User: A lone arginine sits at the edge of an otherwise acidic and greasy helical site on CsiR, an HTH-type transcriptional repressor from Mycobacteriales. I have a nanobody designed against it.

Target sequence: MSRTFRYRRLINELRANRSGHDQTSVLDGLRRAILEGAAPPGSMIPISEVADTYQISPIPVREALKTLVAEGLVNHRANGGYLVAQLTLPELREIYFTRGVLERAALAQAAALATPADLDRALAEHELLQQATIDGDARAFHLHSRRFHRALVVPCGMHRLLHMFEATWNLTEPFQVMRTVSASDQLQLHADHEAMITAVARRDTEGLLAVATTHHDRLESVIVAAAGQLDVIAET

Starting nanobody: EVQLVESGGGLVQTGDSLRLSCAASGSDFIIVTMAWFRQAPGKQRELVARVNIAGRAKYADFAKVRFTISRDTAKQTVYLQMSSLRPEDTAVYYCAVYRGLKEYWGQGTQVTVSS

Modelled complex:
């Protein structure tokens, strides 16, 4: 009975993904559910219940989990099953460092190439972020924070760089870190976003990179300070 | 701090046109989004139109056909061109801007449309 409660969010999310217009594989369904936080870091993936949900054997579920291990989203225990990957605080810092390096490189190119339409797409995500703060909608704030950053870097046109950038976001996404950001800190992050938007509009690459660095450092400091509250951060 | 000065209101006849303007000053940054709101006597303040730094405008349904919002980013000024005015457009018109979630409002300019 308590095991069934433990997996209820995951299973409900997997069923919702199957019942939409876009039928997904068990791999895509598991990845999406993990990234959305339906299976928090450190939780076990119940292979037989997943297989039952998809009406398939356990074999393709295990194959999907092996792929997720290769992606860094799942860990395989020697004597156990598969768990949503955990991170230590040093590993979290390393991922944020790597993401910051990739983001600044992408922004340098994007600032030179962004069109008014590109800028408008980033503004649309910023408006949704502002609405999420007004509504107290931590889930929407988390979602649109990532989409804002993506919208600013996409104009760089460097698809391999963008792929690596997205991979660094995927590694931290299951932790739902932006949901832990206080309303006070959200206001400062909104101001950072507006400074970045202004720099893009002015074609001010140096100013953009300076604001982006400050914004990244602010975000990392907030996440590190909250790390003990994130329950799912591994010790060591 | 951001300071907003509206102008261009007044008394006009049904069918007339008016152009409102609002100049923003005292900001270190270019304002990302600028908007016009209006408040008729006894009614709630309502959005008329807004325009962002990329030039995209959004309009309330009543404003879509008859009103045009525009901005001059170099002057940090937003305009509202109102045409085919009707008595129901009678209201105080307010300029608004946002920095983060902090709202800045002008004092408003009265528009009165007589029949």
């Amino acid at each position: 009975m308590s095991r069934t409660f433990r997996y209820r969010r995951l299973i409900n999310e997997l069923r919702a993904n199957r019942s939409g217009h876009d039928q997904t594989s068990v791999l895509d369904g598991l990845r999406r559910a993990i990234l959305e936080g339906a299976a928090p870091p450190g939780s076990m993936i119940p292979i037989s219940e997943v297989a039952d949900t998809y009406q398939i054997s356990p074999i393709p579920v295990r194959e999907a989990l092996k792929t997720l291990v290769a992606e860094g989203l799942v860990n395989h225990r020697a004597n156990g099953g598969y768990l949503v990957a955990q991170l230590t605080l040093p590993e979290l810092r390393e991922i944020y460092f790597t993401r910051g390096v990739l983001e600044r490189a992408a922004l340098a190119q994007a600032a030179a190439l962004a069109t008014p339409a590109d800028l408008d797409r980033a503004l649309a995500e910023h408006e949704l972020l502002q609405q999420a703060t007004i509504d107290g909608d931590a889930r929407a704030f988390h979602l649109h924070s990532r989409r804002f950053h993506r919208a600013l870097v996409v104009p760089c046109g460097m698809h391999r760089l963008l792929h690596m950038f997205e991979a660094t976001w995927n590694l931290t996404e299951p932790f739902q870190v932006m949901r832990t950001v206080s309303a006070s800190d959200q206001l400062q992050l909104h101001a950072d976003h507006e400074a970045m938007i202004t720099a893009v509009a002015r074609r001010d690459t140096e100013g953009l990179l300076a604001v982006a660095t400050t914004h990244h450092d602010r975000l990392e400091s907030v996440i590190v300070a909250a790390a003990g509250q994130l329950d799912v951060i591994a010790e060591t | 701090e951001v300071q907003l000065v509206e102008s261009g209101g007044g008394l006009v006849q049904t069918g007339d046109s008016l152009r409102l303007s609002c100049a923003a000053s005292g900001s270190d940054f270019i304002i990302v989004t600028m908007a016009w709101f209006r408040q008729a006597p006894g009614k709630q303040r309502e959005l008329v139109a807004r325009v962002n730094i990329a030039g995209r405008a959004k309009y309330a349904d009543f404003a879509k056909v008859r009103f045009t919002i525009s901005r001059d980013t170099a002057k940090q000024t937003v305009y509202l061109q109102m045409s085919s005015l009707r008595p129901e457009d009678t209201a105080v018109y307010y300029c608004a801007v946002y920095r983060g979630l902090k709202e800045y409002w002008g004092q408003g300019t009265q528009v009165t449309v007589s029949s």

Where does it touch?

Reply: Every structure and shift in binding here is computed, not measured. Numbering is sequential along each chain, not an antibody scheme. The nanobody's CDR1 lies against the target's Glu194, Thr198 and that arginine, Arg202. CDR2 meets Asp120, Leu123 and Glu127, and CDR3 reaches Gln130 and His190. All changes are to the nanobody.

User: Is R56K a gain or a loss for binding?

Reply: Seemingly neither; the prediction is a wash. In CDR2, lysine keeps arginine's packing and salt bridge with the target's Asp120, so either positive side chain appears to serve. The starting design remains the current lead.

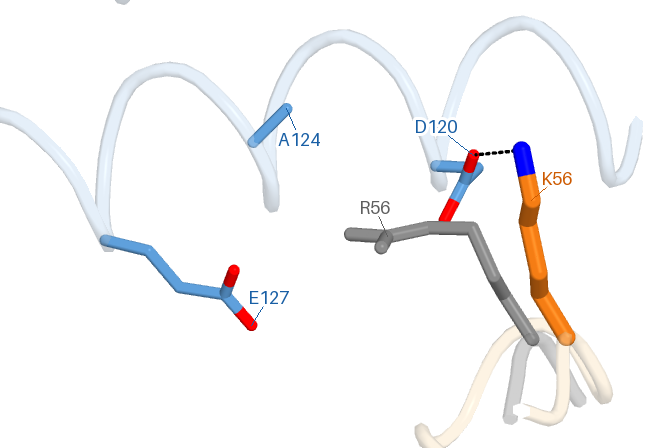
R56K beside the target's Asp120 and Glu127, with the old side chain gray, the new one orange and target residues blue. Each close-up shows one of several predicted models, with close polar atoms joined by dashes; some don't hold up in repeat predictions, and the text doesn't count them.

User: Would Y98F+R99Y bind better or worse than the current lead?

Reply: Worse, as modelled. In CDR3, Tyr98 has no steady contact and Arg99 only grazes the target's Glu194. The variant cannot be placed reliably, and such sparse contacts don't explain why.

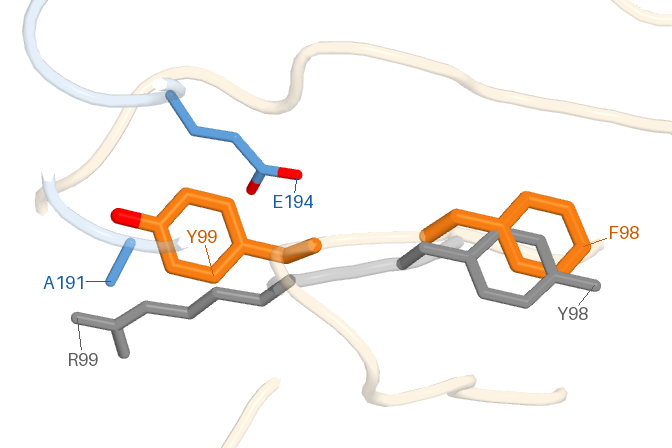
Y98F+R99Y near the target's Ala191 and Glu194.

User: Give me a call on V32P: keep, cut or indifferent?

Reply: Cut; predicted binding worsens. Val32 in CDR1 rests against the target's Glu194, while the proline variant has no dependable pose. Proline's rigid backbone may not suit the loop as it stands.

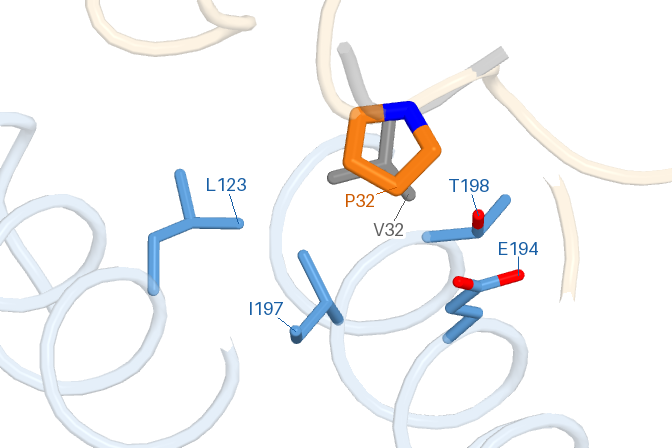
V32P near the target's Leu123, Glu194 and Thr198.

User: Is R50I+A54L a gain or a loss?

Reply: A predicted loss, with no clear placement. In CDR2, Arg50 pairs with the target's Glu127, and Ala54 touches Leu119 and Asp120. Isoleucine cannot form that salt bridge, a plausible cost, though neither change is isolated.

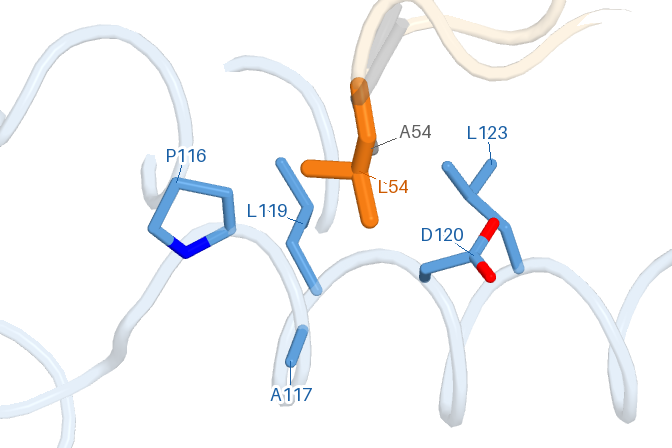
A54L, laid onto the earlier pose, by the target's Leu119 and Asp120.

User: Would I53E+Y98R bind better or worse?

Reply: Worse, by prediction, and its position is uncertain. Ile53 in CDR2 leans on the target's Ala201, a nonpolar spot that may disfavor glutamate. Tyr98 has no steady contact to lose, but its replacement could still matter.

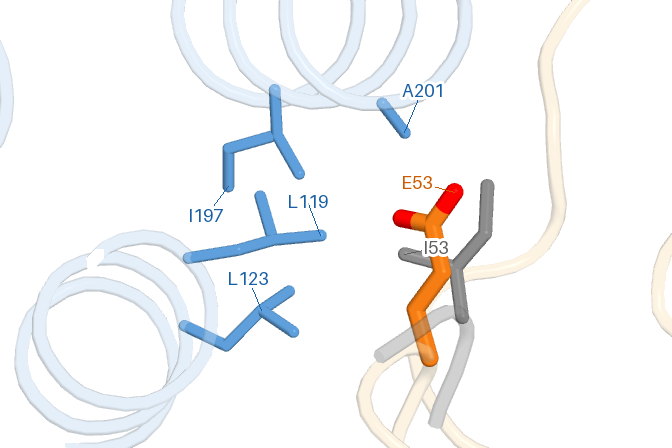
I53E near the target's Leu119, Ile197 and Ala201.

User: Keep or cut I53L+A54V?

Reply: Keep; computed binding improves, making this the current lead. Leu53 retains the contact with the target's Ala201, while Val54 adds Pro116 and Leu123 to alanine's Leu119 and Asp120. Fuller coverage of this greasy patch probably helps, though the credit belongs to the pair.

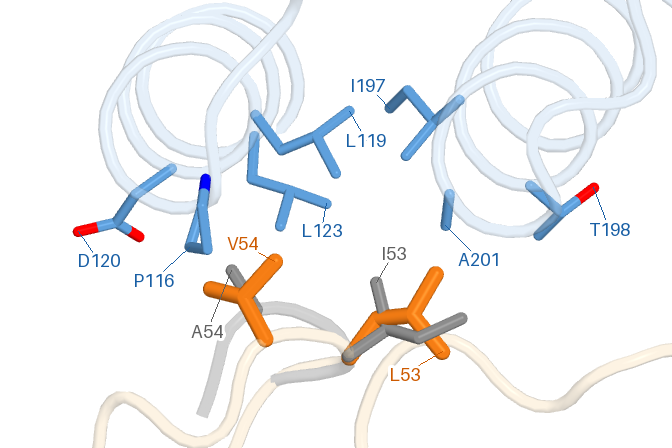
I53L+A54V against the target's Pro116, Leu119, Leu123 and Ala201.

User: Does L101Y gain or lose?

Reply: It loses heavily in the prediction. Leu101 in CDR3 nestles among the target's Gln130, Thr133, Ile134, Leu187 and His190. With tyrosine no convincing pose emerges, suggesting the ring is too big for that pocket.

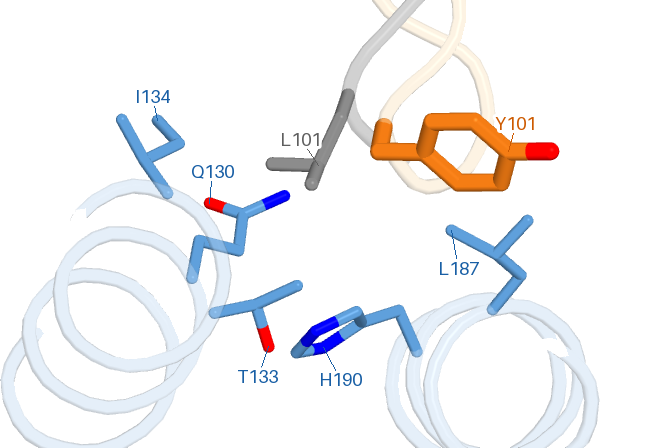
L101Y by the target's Gln130, Ile134, Leu187 and His190.

User: Would V54L+R56E do better or worse?

Reply: Far worse, as computed, with no settled pose. Val54 covers the patch around the target's Leu119, and Arg56 pairs with Asp120. Glutamate puts like charges together, a likely penalty, although leucine's share is unknown.

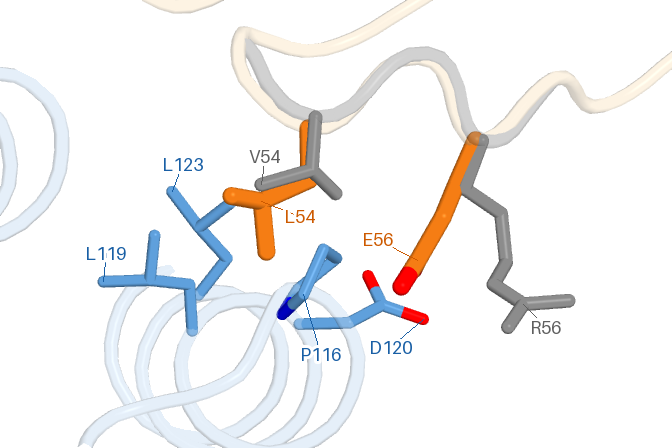
V54L+R56E, laid onto the earlier pose, near the target's Leu119 and Asp120.

User: What is the call on G100A?

Reply: Keep; predicted binding improves, and this becomes the current lead. Gly100 in CDR3 makes backbone hydrogen bonds to the target's Gln130 and Glu194. Alanine retains the latter and adds packing against His190 and Ala191. Its methyl apparently fills a small gap, outweighing the lost bond and Val54's lost contact with Pro116.

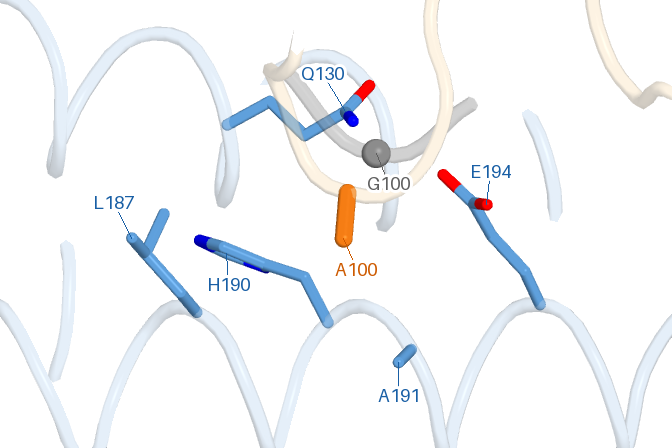
G100A by the target's His190, Ala191 and Glu194.

User: Is Y98P+A100P a gain or a loss?

Reply: Seemingly a loss, in a different modelled pose. Pro98 brushes the target's Glu127 where Tyr98 brushed Glu194. Pro100 lies on Glu127 and Leu128, giving up alanine's packing and hydrogen bond. The prolines may reshape CDR3.

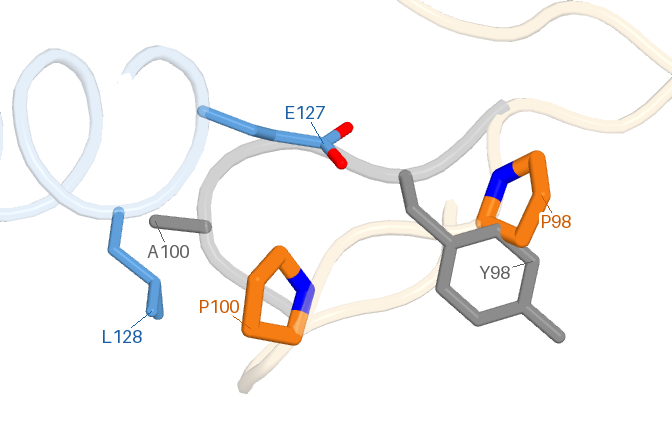
Y98P+A100P by the target's Glu127 and Leu128, with the old binder laid onto the new pose.

User: Would A100P alone be better or worse than the current lead?

Reply: Far worse, in the model, and without a trustworthy pose. Proline has no backbone NH to donate, so it probably cannot reproduce Ala100's bond to the target's Glu194.

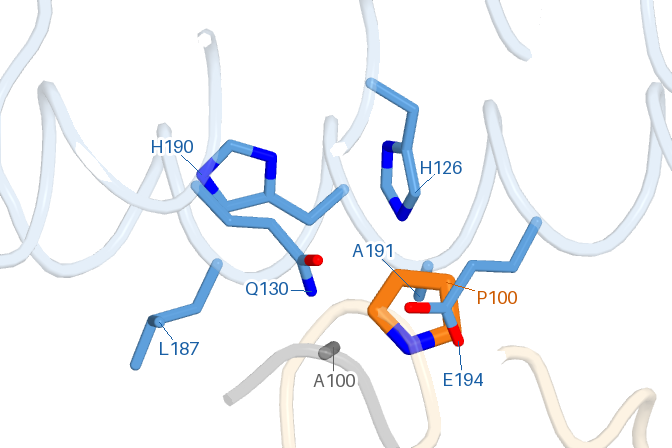
A100P, laid onto the earlier pose, near the target's His190, Ala191 and Glu194.

User: Keep or cut F29W+L101S?

Reply: Cut; predicted binding falls sharply, and the placement is unresolved. Phe29 in CDR1 only skims the target's Glu194, Thr198 and Arg202. Small, polar serine would presumably leave Leu101's pocket underfilled, though tryptophan may contribute too.

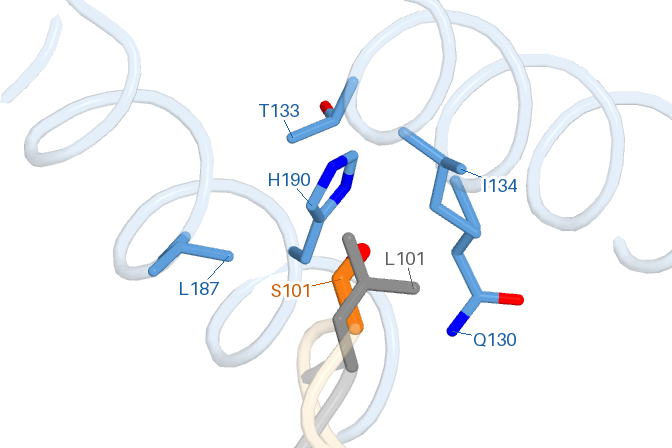
L101S by the target's Gln130, Ile134, Leu187 and His190.

User: Is L101T a gain or a loss?

Reply: A large predicted loss. Threonine still touches the target's Gln130, Thr133 and Leu187 but misses Ile134 and His190, and Ala100 slips off Ala191. The pocket seems to need leucine's greasy reach.

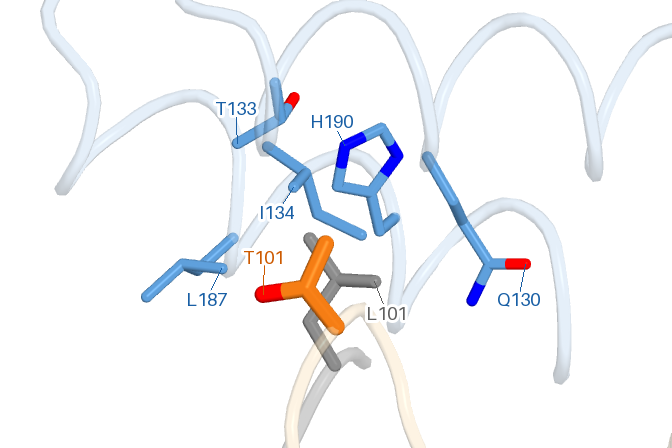
L101T among the target's Gln130, Thr133, Ile134, Leu187 and His190.

User: Would V32Y+V54L bind better or worse?

Reply: Neither; it is predicted about the same, so the current lead stands. Tyr32 gives up valine's contact with the target's Glu194, while Leu54 matches valine on Leu119, Asp120 and Leu123. The nanobody's Ile31 picks up Thr198 and its Leu53 picks up Glu194, but Ile30 leaves Thr198 and Arg202, and Asn52 loses its hydrogen bond to Asp120. These shifts may cancel. Leucine at 54 is thus tolerable here, which casts suspicion on its earlier partners, R50I and R56E.

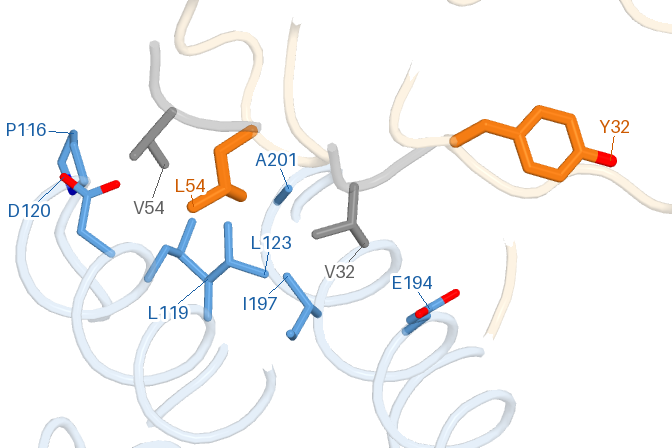
V32Y+V54L near the target's Leu119, Asp120, Leu123 and Glu194.

User: Your call on T33I+L101I?

Reply: Cut; modelled binding is much worse. In CDR1, Ile33 reaches the target's Glu127 where threonine had no steady contact, and the nanobody's Arg50 regains its salt bridge there, which had lapsed in the current lead. Yet Ile101 misses His190 while retaining leucine's other contacts. Branching near the backbone, as in threonine, may fit poorly, though T33I could share the blame.

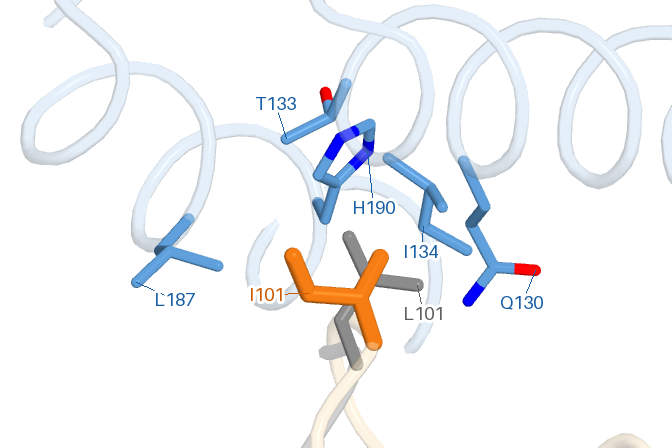
L101I among the target's Gln130, Ile134, Leu187 and His190.

User: Is I30L+V32P a gain or a loss?

Reply: A predicted gain, giving a new lead. In CDR1, Leu30 keeps isoleucine's packing on the target's Thr198 and Arg202 and adds a backbone hydrogen bond to Thr198. Pro32 rests on Glu194 as valine did. The nanobody's Phe29 also gains Ala195, Leu53 gains Leu119, and Arg50 pairs with Glu127. V32P alone hurt the starting design, so its effect seems to depend on Leu30 or the other changes carried forward.

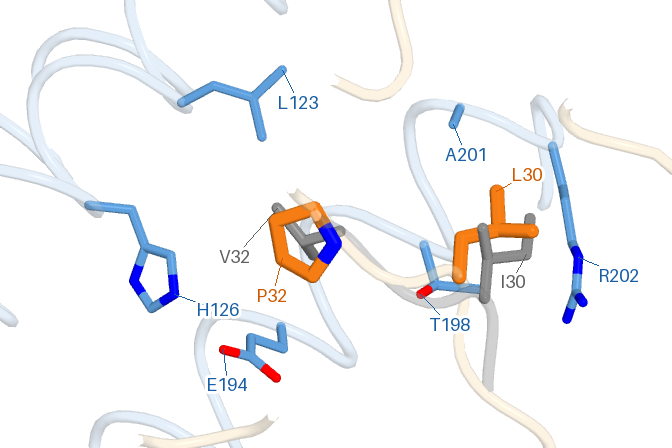
I30L+V32P by the target's Glu194, Thr198 and Arg202.

User: Which design is best overall?

Reply: That one, carrying I30L+V32P+I53L+A54V+G100A. It is predicted to bind far better than the start, with moderate confidence in its interface.

Final nanobody: EVQLVESGGGLVQTGDSLRLSCAASGSDFLIPTMAWFRQAPGKQRELVARVNLVGRAKYADFAKVRFTISRDTAKQTVYLQMSSLRPEDTAVYYCAVYRALKEYWGQGTQVTVSS

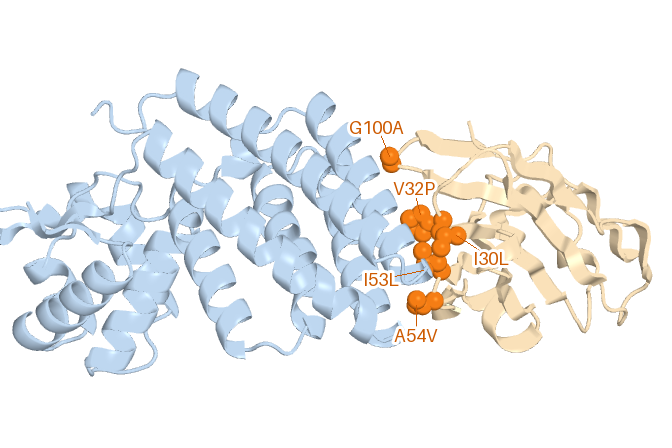
The final complex, with the target pale blue, the nanobody pale orange and side chains that differ from the start as orange spheres.

User: What does this target want from a binder?

Reply: The predictions favor leucine at nanobody position 101, in the pocket lined by the target's Ile134, Leu187 and His190. Beside it they favor alanine at 100, small enough to tuck against Ala191 while its backbone bonds to Glu194.

In CDR2, they favor aliphatic side chains at 53 and 54 over the target's Leu119 and Leu123, with positive charges facing the nearby acids: arginine at 50 for Glu127, and arginine or lysine at 56 for Asp120. Asn52 also hydrogen-bonds to Asp120. In CDR1, Leu30 and Pro32 are favored together, along the target's Glu194, Thr198 and Arg202.

They argue against proline at 100 and against bulkier, smaller or beta-branched replacements at 101. More tentatively, since these came paired with other changes, they disfavor acids at 53 or 56 and losing the charge at 50.